# Notes on a two-helix binder for a ribonuclease P protein

The target is the protein component of ribonuclease P from Cytophagales, possibly one domain of it. In bacteria this small protein assists the catalytic RNA that trims the leader from precursor tRNAs.

Target sequence: MTDRRYTLSKNERLCGKKNIQELFNEGSSFYFFPFKVYYSFNKNKTEGDHCALFTVPKRLFSKAVDRNLLKRKIKEAYRLNKPQFYNIPTSRPINIAYIYTARKMLNYSDIESSMIRCQKKLADNILNAQNDEEKN

The site combines a helix carrying K17, I20, Q21, F24 and N25 with strand residues K36, Y38, L53, T55 and I99. Loop residues L14, C15, G16, P57, T101 and R103 surround it, and a short helix adds R59 and L60. It is therefore a greasy center with a largely basic rim.

The binder is a minibinder whose two main helices, joined by a loop, both face the target.

Starting design: SAFERASEYIYERLRPRLLARLNEVPDGEETDERQARLMAIINDVFSPFVRLAEGVARMLAAGHTEAEAREWIDESLAQ

Structure prediction before any mutation:
């Protein structure tokens, strides 16, 4: 039985050239090992789910099975911890990219610990950005 | 840190390459094949990051300056 607060639906996948271009052209970023994280407010929507993509560069892990396993661990850590991020009110949906940057495949507990910190940092950055916009 | 600043420089130099490569994908209907192409571009553009970051770490440990590391990054990406 699936609790929808902890799922990662098709609507939560960051898709489309325009959305991806917008994220990397105009988005902000930060680094928490092993992730480089990019994020932006979605300029094309005022409502809907936050969207994320997860990438494991091919040069780090040449075997597809290893990249898929790692991507699965990253997605699971994201979905299981997203309620703390999703509960932050935002003026628009957020687009996010997680880029894995370590040569070693970390175990799940290290991936999850880093994801929780990434989600907290992201929430803080979003709240600060919205507060700055309101002041101005 | 010097390493963190140099790592951010790598990302800054990769970003224009990413945007140029993404722009090569024609506008059109969103399909699984098209999304896979976009993801492959992201993977390809960021794939040199770990090698470059390791090179920077070695240069800084050997006493090179951040300016020298940035120049080496530029030369490495120009190839």
């Amino acid at each position: 039985m699936t609790d929808r607060r902890y799922t990662l639906s098709k609507n939560e996948r960051l898709c489309g050239k325009k959305n991806i271009q917008e994220l990397f052209n105009e988005g902000s970023s930060f680094y928490f090992f092993p992730f480089k994280v990019y994020y932006s407010f979605n300029k094309n929507k005022t409502e809907g789910d936050h969207c994320a993509l997860f990438t494991v560069p091919k040069r780090l892990f040449s075997k597809a099975v290893d990249r898929n396993l790692l991507k699965r661990k990253i997605k699971e850590a994201y979905r299981l911890n997203k309620p703390q991020f999703y509960n932050i009110p935002t003026s628009r949906p957020i687009n996010i990219a997680y880029i894995y940057t370590a040569r070693k495949m970390l175990n799940y507990s290290d991936i999850e610990s880093s994801m929780i910190r990434c989600q907290k940092k992201l929430a803080d950055n979003i709240l600060n950005a919205q507060n700055d916009e309101e002041k101005n | 840190s010097a390493f963190e600043r140099a790592s951010e420089y790598i990302y800054e130099r990769l970003r224009p390459r990413l945007l140029a490569r993404l722009n090569e994908v024609p506008d059109g209907e969103e399909t699984d094949e098209r999304q896979a192409r976009l993801m492959a571009i992201i993977n390809d553009v960021f794939s040199p990051f770990v090698r470059l970051a390791e090179g920077v770490a070695r240069m800084l440990a050997a006493g090179h300056t951040e300016a020298e590391a940035r120049e080496w990054i530029d030369e490495s990406l120009a190839q």

In the starting model, binder residues L18, L19, I42 and F46 pack on target F24, while E8, D27 and E54 form salt bridges with K36, K17 and R103. Everything here is computed, not measured: each effect comes from comparing how a structure prediction model scores the interfaces.

## Helix 1, the loop and the start of helix 2

Round 1 makes E8K + Q35T, one substitution in each helix. The pair is predicted to destabilize the complex by a large margin, and the starting design remains the incumbent. E8 had a salt bridge with target K36, and Q35 hydrogen-bonded to the backbone of L14 and G16 while packing on C15. The variant's pose is too uncertain to read new contacts. Lysine at 8 probably sets like charge against K36, but the round cannot separate the two changes.

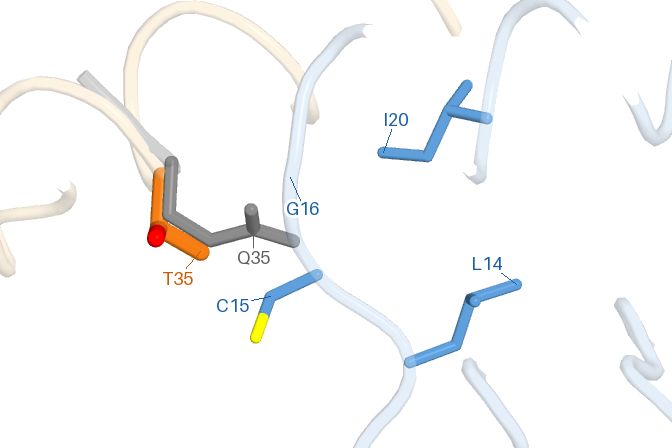
Q35T in close-up, with the old side chain in gray, the new one in orange and target residues L14, C15, G16 and I20 in blue. Here and below, any dashes link polar atoms that lie close in one sampled model; the text counts only contacts that most of the models share.

Round 2 makes E30Y + R34N + I42V, in the loop and helix 2. The modelled interaction is essentially unchanged, so the incumbent stays. Y30 keeps contact with target C15 but loses E30's packing on G16 and its hydrogen bond to that residue's backbone. N34 removes a positive charge near K17 without making a steady contact of its own. V42 still packs on F24, and N43 gains a hydrogen bond to the backbone of K58. Small gains and losses may cancel here.

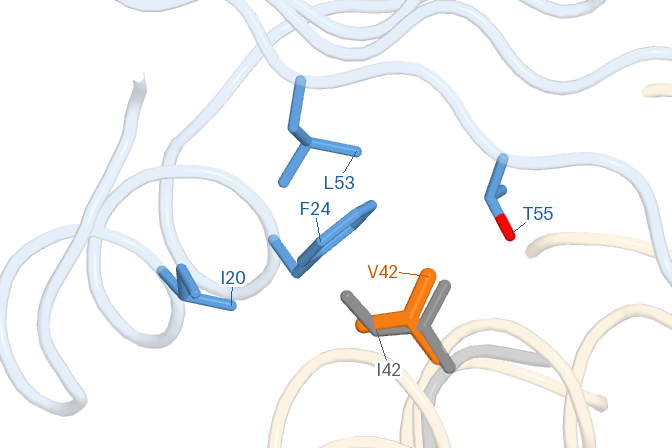
I42V in close-up beside target residues I20, F24, L53 and T55.

Round 3 makes L19I + L22E + E54F, two changes in helix 1 and one near the end of helix 2. The modelled interaction gets far weaker, and the incumbent stays. L19 had packed on target F24 and N25, L22 on I20 and Q21, and E54 had paired with R103. No trustworthy pose replaces these contacts. A charged E22 is likely a poor substitute for leucine beside I20, though the other two changes may share the blame.

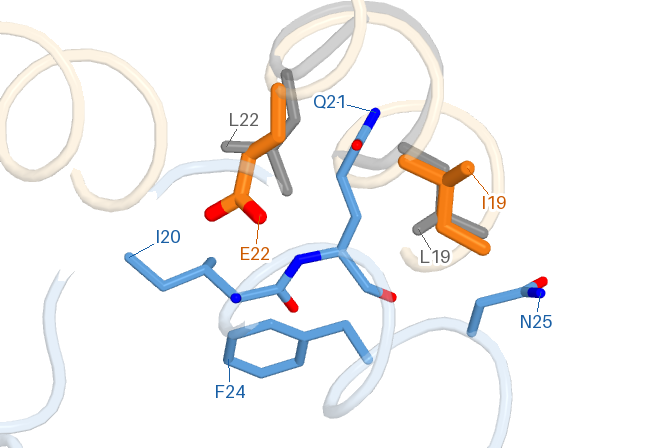
L22E and L19I laid onto the earlier design's pose, near target residues I20, Q21, F24 and N25.

Round 4 makes Y11V alone, in helix 1. It leaves the predicted stability of the complex about where it was, and the incumbent stays. Y11 packed on target K36; V11 still does, and it also touches Y38. Elsewhere, L19 loses its packing on F24. The smaller side chain seems to keep enough greasy contact to break even in this background.

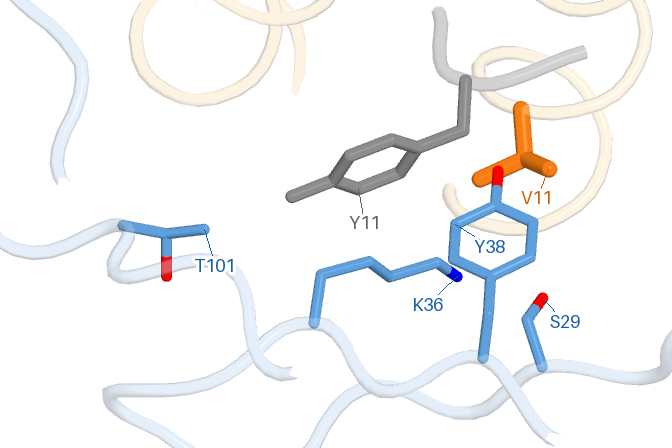
Y11V in close-up, with target residues S29, K36, Y38 and T101.

Round 5 makes V25A + L38S, in the loop and helix 2. The pair is predicted to destabilize the complex strongly, and the incumbent stays. Residue 25 keeps its hydrogen bond to target K17, which comes from the binder's backbone. L38, by contrast, had packed on G16, K17 and I20, and S38 only grazes I20, while L19 picks up Q21. The contacts point toward the loss of a large greasy side chain at 38, although no variant isolates it.

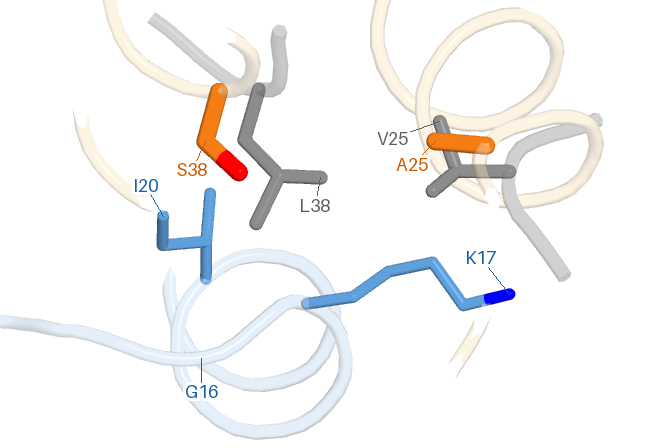
L38S and V25A in close-up, with target residues G16, K17 and I20.

## The start of helix 1 and the F24 patch

Round 6 makes S7Q alone, near the start of helix 1. The modelled interaction gets stronger, and the S7Q design becomes the incumbent. S7 had no steady contact with the target, whereas Q7 lightly touches Y31. N43 also gains a hydrogen bond to the backbone of target K58. The longer side chain probably helps by reaching a surface that serine could not.

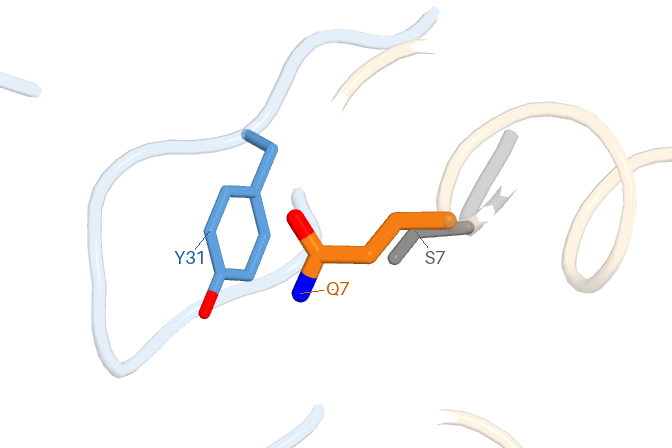
S7Q in close-up beside target residue Y31.

Round 7 makes L18V + L22E, both in helix 1. The modelled interaction becomes much weaker, and the incumbent stays. L18 had packed on target F24, and L22 on I20 and Q21; the variant gives no dependable pose to compare. L22E also appeared in round 3 with a similar result, which adds to the suspicion that a charge is unwelcome there. V18 may contribute too.

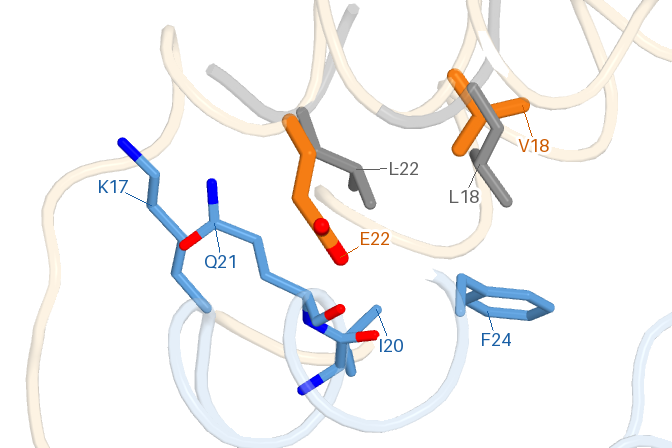
L22E and L18V laid onto the earlier design's pose, with target residues K17, I20, Q21 and F24.

Round 8 makes L18R + I42L + F46Q, across both helices. Together they are predicted to destabilize the complex severely, and the incumbent stays. L18, I42 and F46 had all packed on target F24, with I42 also meeting L53 and F46 meeting Y38 and I99. The new pose is unreliable. Placing the charged R18 and polar Q46 in this greasy patch is a likely cause, while the milder I42L cannot be judged.

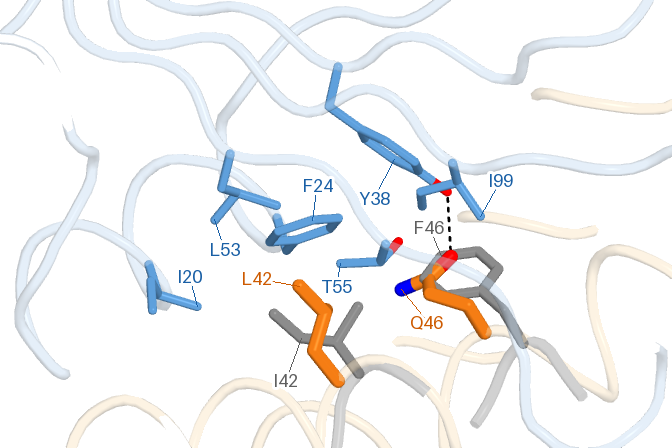
F46Q and I42L in close-up, with target residues I20, F24, Y38, L53, T55 and I99.

Round 9 makes R34L + F46M, both in helix 2. The modelled interaction weakens greatly, and the incumbent stays. L34 removes the like charge near target K17 but finds no steady contact. M46 keeps Y38 and I99 while losing F24. N23 gains a backbone hydrogen bond to K17 and E30 packs on C15, but N43 loses its bond to the backbone of K58. Losing the aromatic ring at 46 may matter most, though R34L is not tested separately.

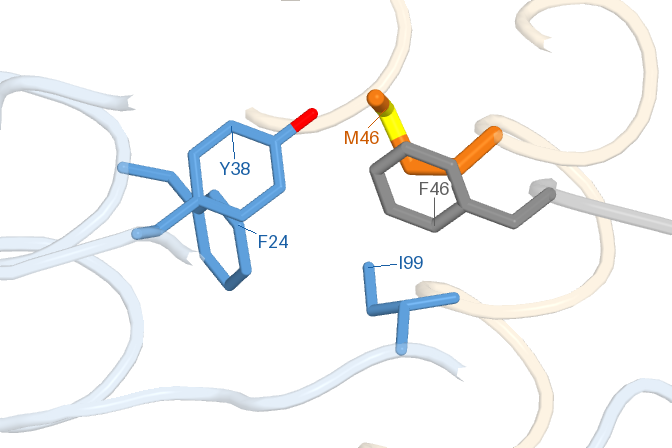
F46M in close-up, with target residues F24, Y38 and I99.

## The K58–R59 edge and the face of helix 1

Round 10 makes S47N alone, in helix 2. It is predicted to destabilize the complex, and the incumbent stays. S47 packed on target R59; N47 does the same and adds hydrogen bonds to the backbone of K58 and R59. Meanwhile N43 loses its hydrogen bond to the backbone of V56. On balance, these contacts do not explain the weaker result.

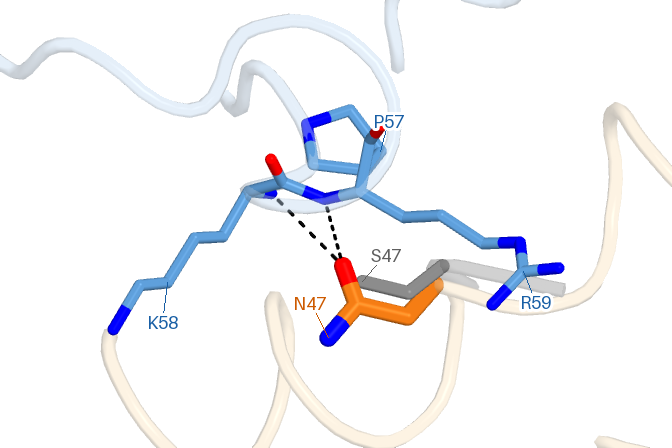
S47N in close-up, with target residues P57, K58 and R59.

Round 11 makes Q7R + L19Y + F46N, two changes in helix 1 and one in helix 2. The modelled interaction gets much weaker, and the incumbent stays. R7 packs more firmly on target Y31 than Q7 did, and R15 and M39 also gain contacts. Y19 trades F24 for Q21, N46 keeps only I99, and N43 loses its bond to the backbone of K58. The polar side chain at 46 probably hurts, but the three changes remain entangled.

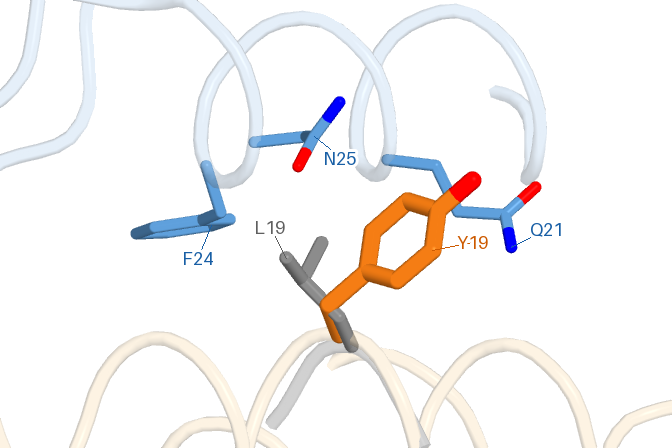
L19Y in close-up, with target residues Q21, F24 and N25.

Round 12 makes R15I + L18F + L38E, again across both helices. The set is predicted to destabilize the complex by a wide margin, and the incumbent stays. R15 had hydrogen-bonded to the backbone of target F24 and N25, L18 had packed on F24, and L38 on G16, K17 and I20. None of the replacements can be placed with confidence. An acid at 38 is probably a bad match for greasy I20, but its share of the loss is unknown.

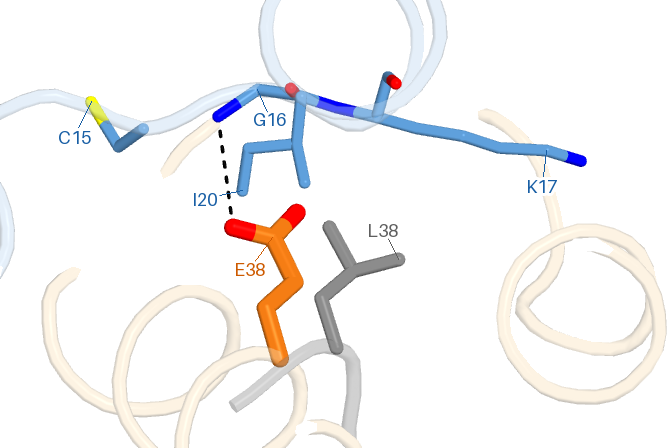
L38E in close-up, with target residues C15, G16, K17 and I20.

Round 13 makes L18F + L22Y + I42V, replacing greasy residues in both helices. The modelled interaction falls off sharply, and the incumbent stays. L18 had packed on target F24, L22 on I20 and Q21, and I42 on F24 and L53. The variant's contacts cannot be trusted. The bulkier rings at 18 and 22 may fit poorly; I42V was tolerated within round 2's set, but that was a different combination.

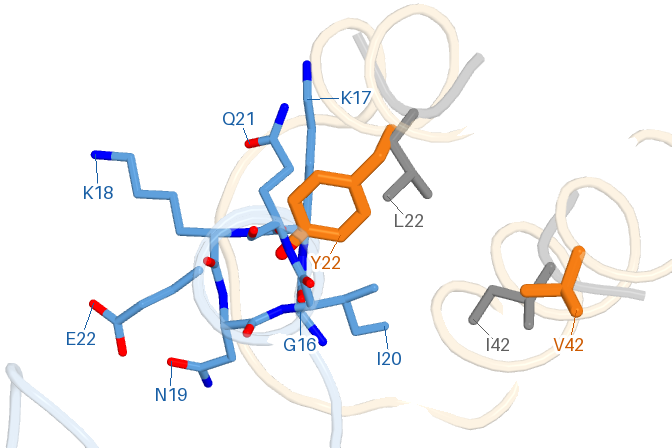
I42V and L22Y laid onto the earlier design's pose, with target residues G16, K17, K18, N19, I20, Q21 and E22.

Round 14 makes L19M alone, in helix 1. There is no meaningful change in the modelled interaction, and the incumbent stays. M19 packs on target F24 and N25 just as L19 did, although I42 loses L53. Methionine is also flexible and greasy, which likely explains why the exchange is nearly neutral.

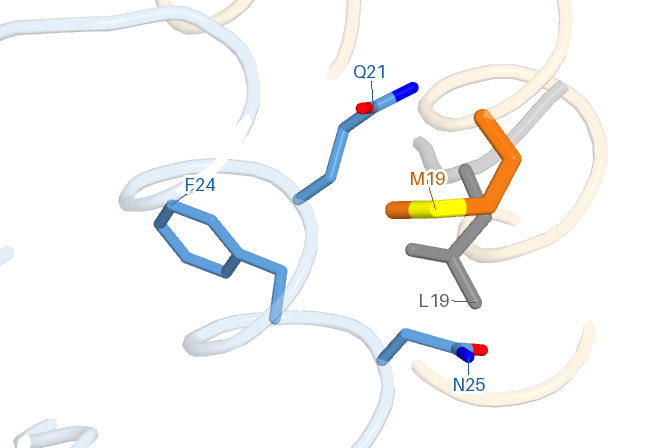
L19M in close-up, with target residues Q21, F24 and N25.

## The Y31–K36 strands and the second half of helix 2

Round 15 makes Y11V alone, now in the S7Q background. It is predicted to destabilize the complex, and the incumbent stays. Y11 packed on target Y31 and K36; V11 keeps K36 and adds Y38, but gives up Y31. The E8 salt bridge with K36 and N43's bond to the backbone of K58 also disappear, while E54 gains packing on R103. The same substitution was neutral in round 4, so its effect appears to depend on the background. Here the lost aromatic contact with Y31 may be what tells.

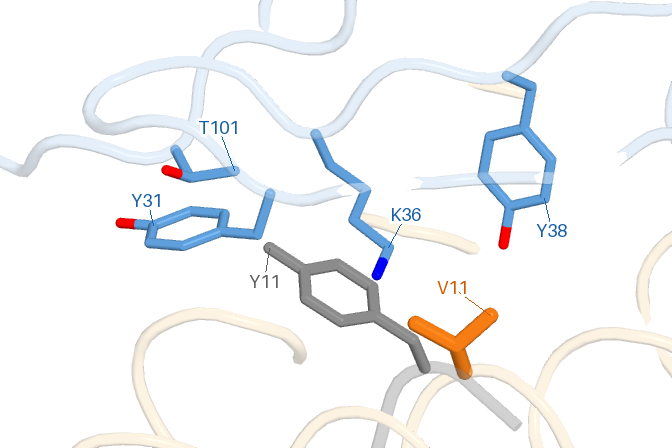
Y11V in close-up, with target residues Y31, K36, Y38 and T101.

Round 16 makes Y11F + S47N, one substitution in each helix. The modelled interaction gets stronger, and this design becomes the incumbent. F11 retains the packing on target Y31 and K36, and N47 still packs on R59. I42 gains T55 and F49 gains Y31, while F46 loses F24. Since S47N alone was unfavorable in round 10, Y11F may supply the benefit, or the two may work only as a pair.

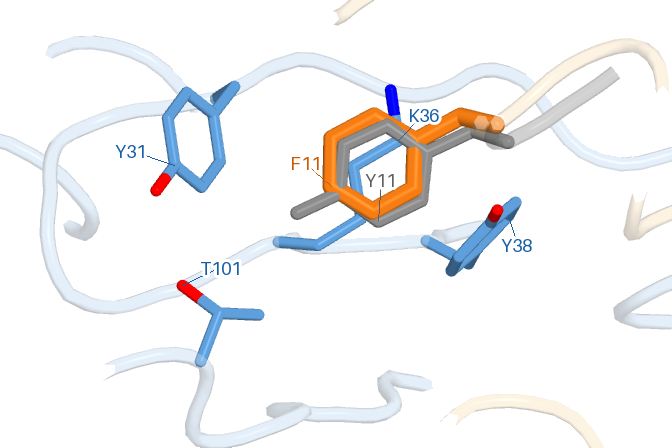
Y11F in close-up, with target residues Y31, K36, Y38 and T101.

Round 17 makes F11Y + R15Y + E30R, in helix 1 and the loop. The set is predicted to destabilize the complex heavily, and the incumbent stays. F11 had packed on target Y31 and K36, R15 had hydrogen-bonded to the backbone of F24, and E30 had packed on G16 and bonded to the backbone of K17. No replacement contacts can be read reliably. R30 probably brings unwelcome positive charge toward K17, but the changes cannot be separated here.

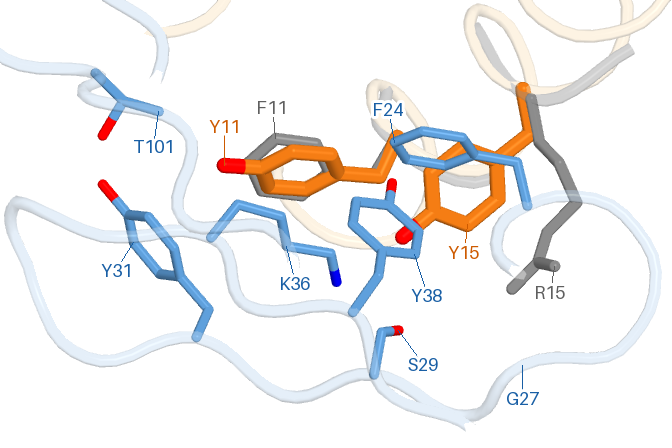
R15Y and F11Y laid onto the earlier design's pose, with target residues F24, G27, S29, Y31, K36, Y38 and T101.

Round 18 makes N43S + F49Y + R51G, all in helix 2. Together they are predicted to stabilize the complex, and the design becomes the incumbent. S43 gives up N43's packing on target P57 but hydrogen-bonds to the backbone of both V56 and K58. Y49 keeps T101 and loses Y31. Neither R51 nor G51 has a steady target contact. The small polar S43 may suit this backbone edge, but none of the three can be credited alone.

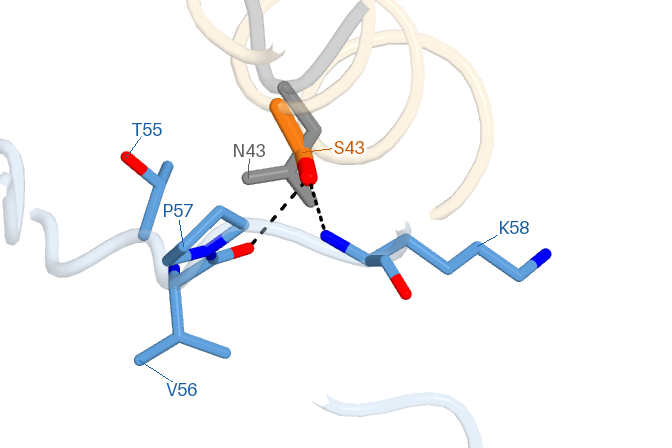
N43S in close-up, with target residues T55, V56, P57 and K58.

Round 19 makes F11Y alone, in helix 1. The modelled interaction gets weaker, and the incumbent stays. Y11 still packs on target Y31 and K36, and even adds packing and a hydrogen bond with T101. The extra bond does not pay off in the prediction, perhaps because the polar hydroxyl is costly to bury. This isolates phenylalanine's advantage over tyrosine at 11 in the current background.

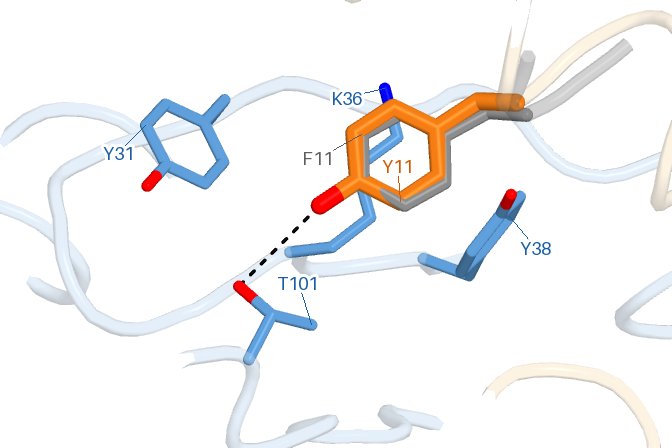
F11Y in close-up, with target residues Y31, K36, Y38 and T101.

## The complete design

The overall best is the round 18 design, which carries S7Q, Y11F, N43S, S47N, F49Y and R51G. Its modelled interaction is far stronger than the starting design's, and its predicted interface is confident. Whether it binds in reality is unknown.

Final design: SAFERAQEYIFERLRPRLLARLNEVPDGEETDERQARLMAIISDVFNPYVGLAEGVARMLAAGHTEAEAREWIDESLAQ

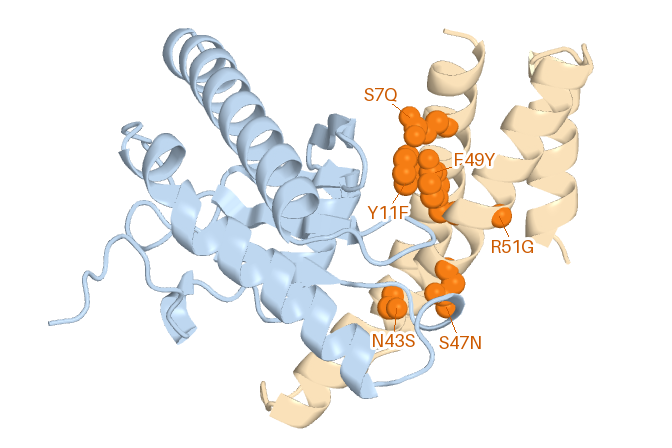
The whole final complex, with the target in pale blue, the binder in pale orange and the side chains that differ from the start as orange spheres.

## What this target wants from a binder

The predictions favor a greasy core. Binder L18, L19, L22, L38, I42 and F46 cover target I20, F24, Y38, L53 and I99. Leucine looks like the safe choice at 18, 22 and 38, where every replacement tried belongs to a set with a large predicted loss, though none was tested alone. Position 19 accepts methionine in place of leucine. Position 46 appears to want phenylalanine: methionine, glutamine and asparagine all occur in heavily losing sets. Position 42 should stay greasy, with valine tolerated in one set.

At position 11, facing Y31 and K36, phenylalanine is the best-supported choice. Tyrosine is weaker in the final background, and valine ranges from neutral to unfavorable. Position 7 favors a side chain long enough to reach Y31, and glutamine does this without adding charge.

Around the rim, acids suit the target's bases: E8 faces K36, D27 faces K17 and E54 faces R103. D27 was never varied, and the others changed only within larger sets, so this rests on charge matching more than on isolated tests. Polar side chains at 15 and 35 reach the target's backbone and seem worth keeping, with the same caution.

Along V56, K58 and R59, small polar residues such as S43 and N47 fit the final model. N47 was unfavorable alone yet present in an improved pair, so it should be judged in context. The gains that came with Y49 and G51 are likewise shared with S43.

What to avoid, as far as the predictions show, is charge or strong polarity in the greasy core and added positive charge near K17 or K36. It is also unwise to assume that one more hydrogen bond means a better design: S47N and F11Y each gained bonds to the target and still came out weaker when tested alone.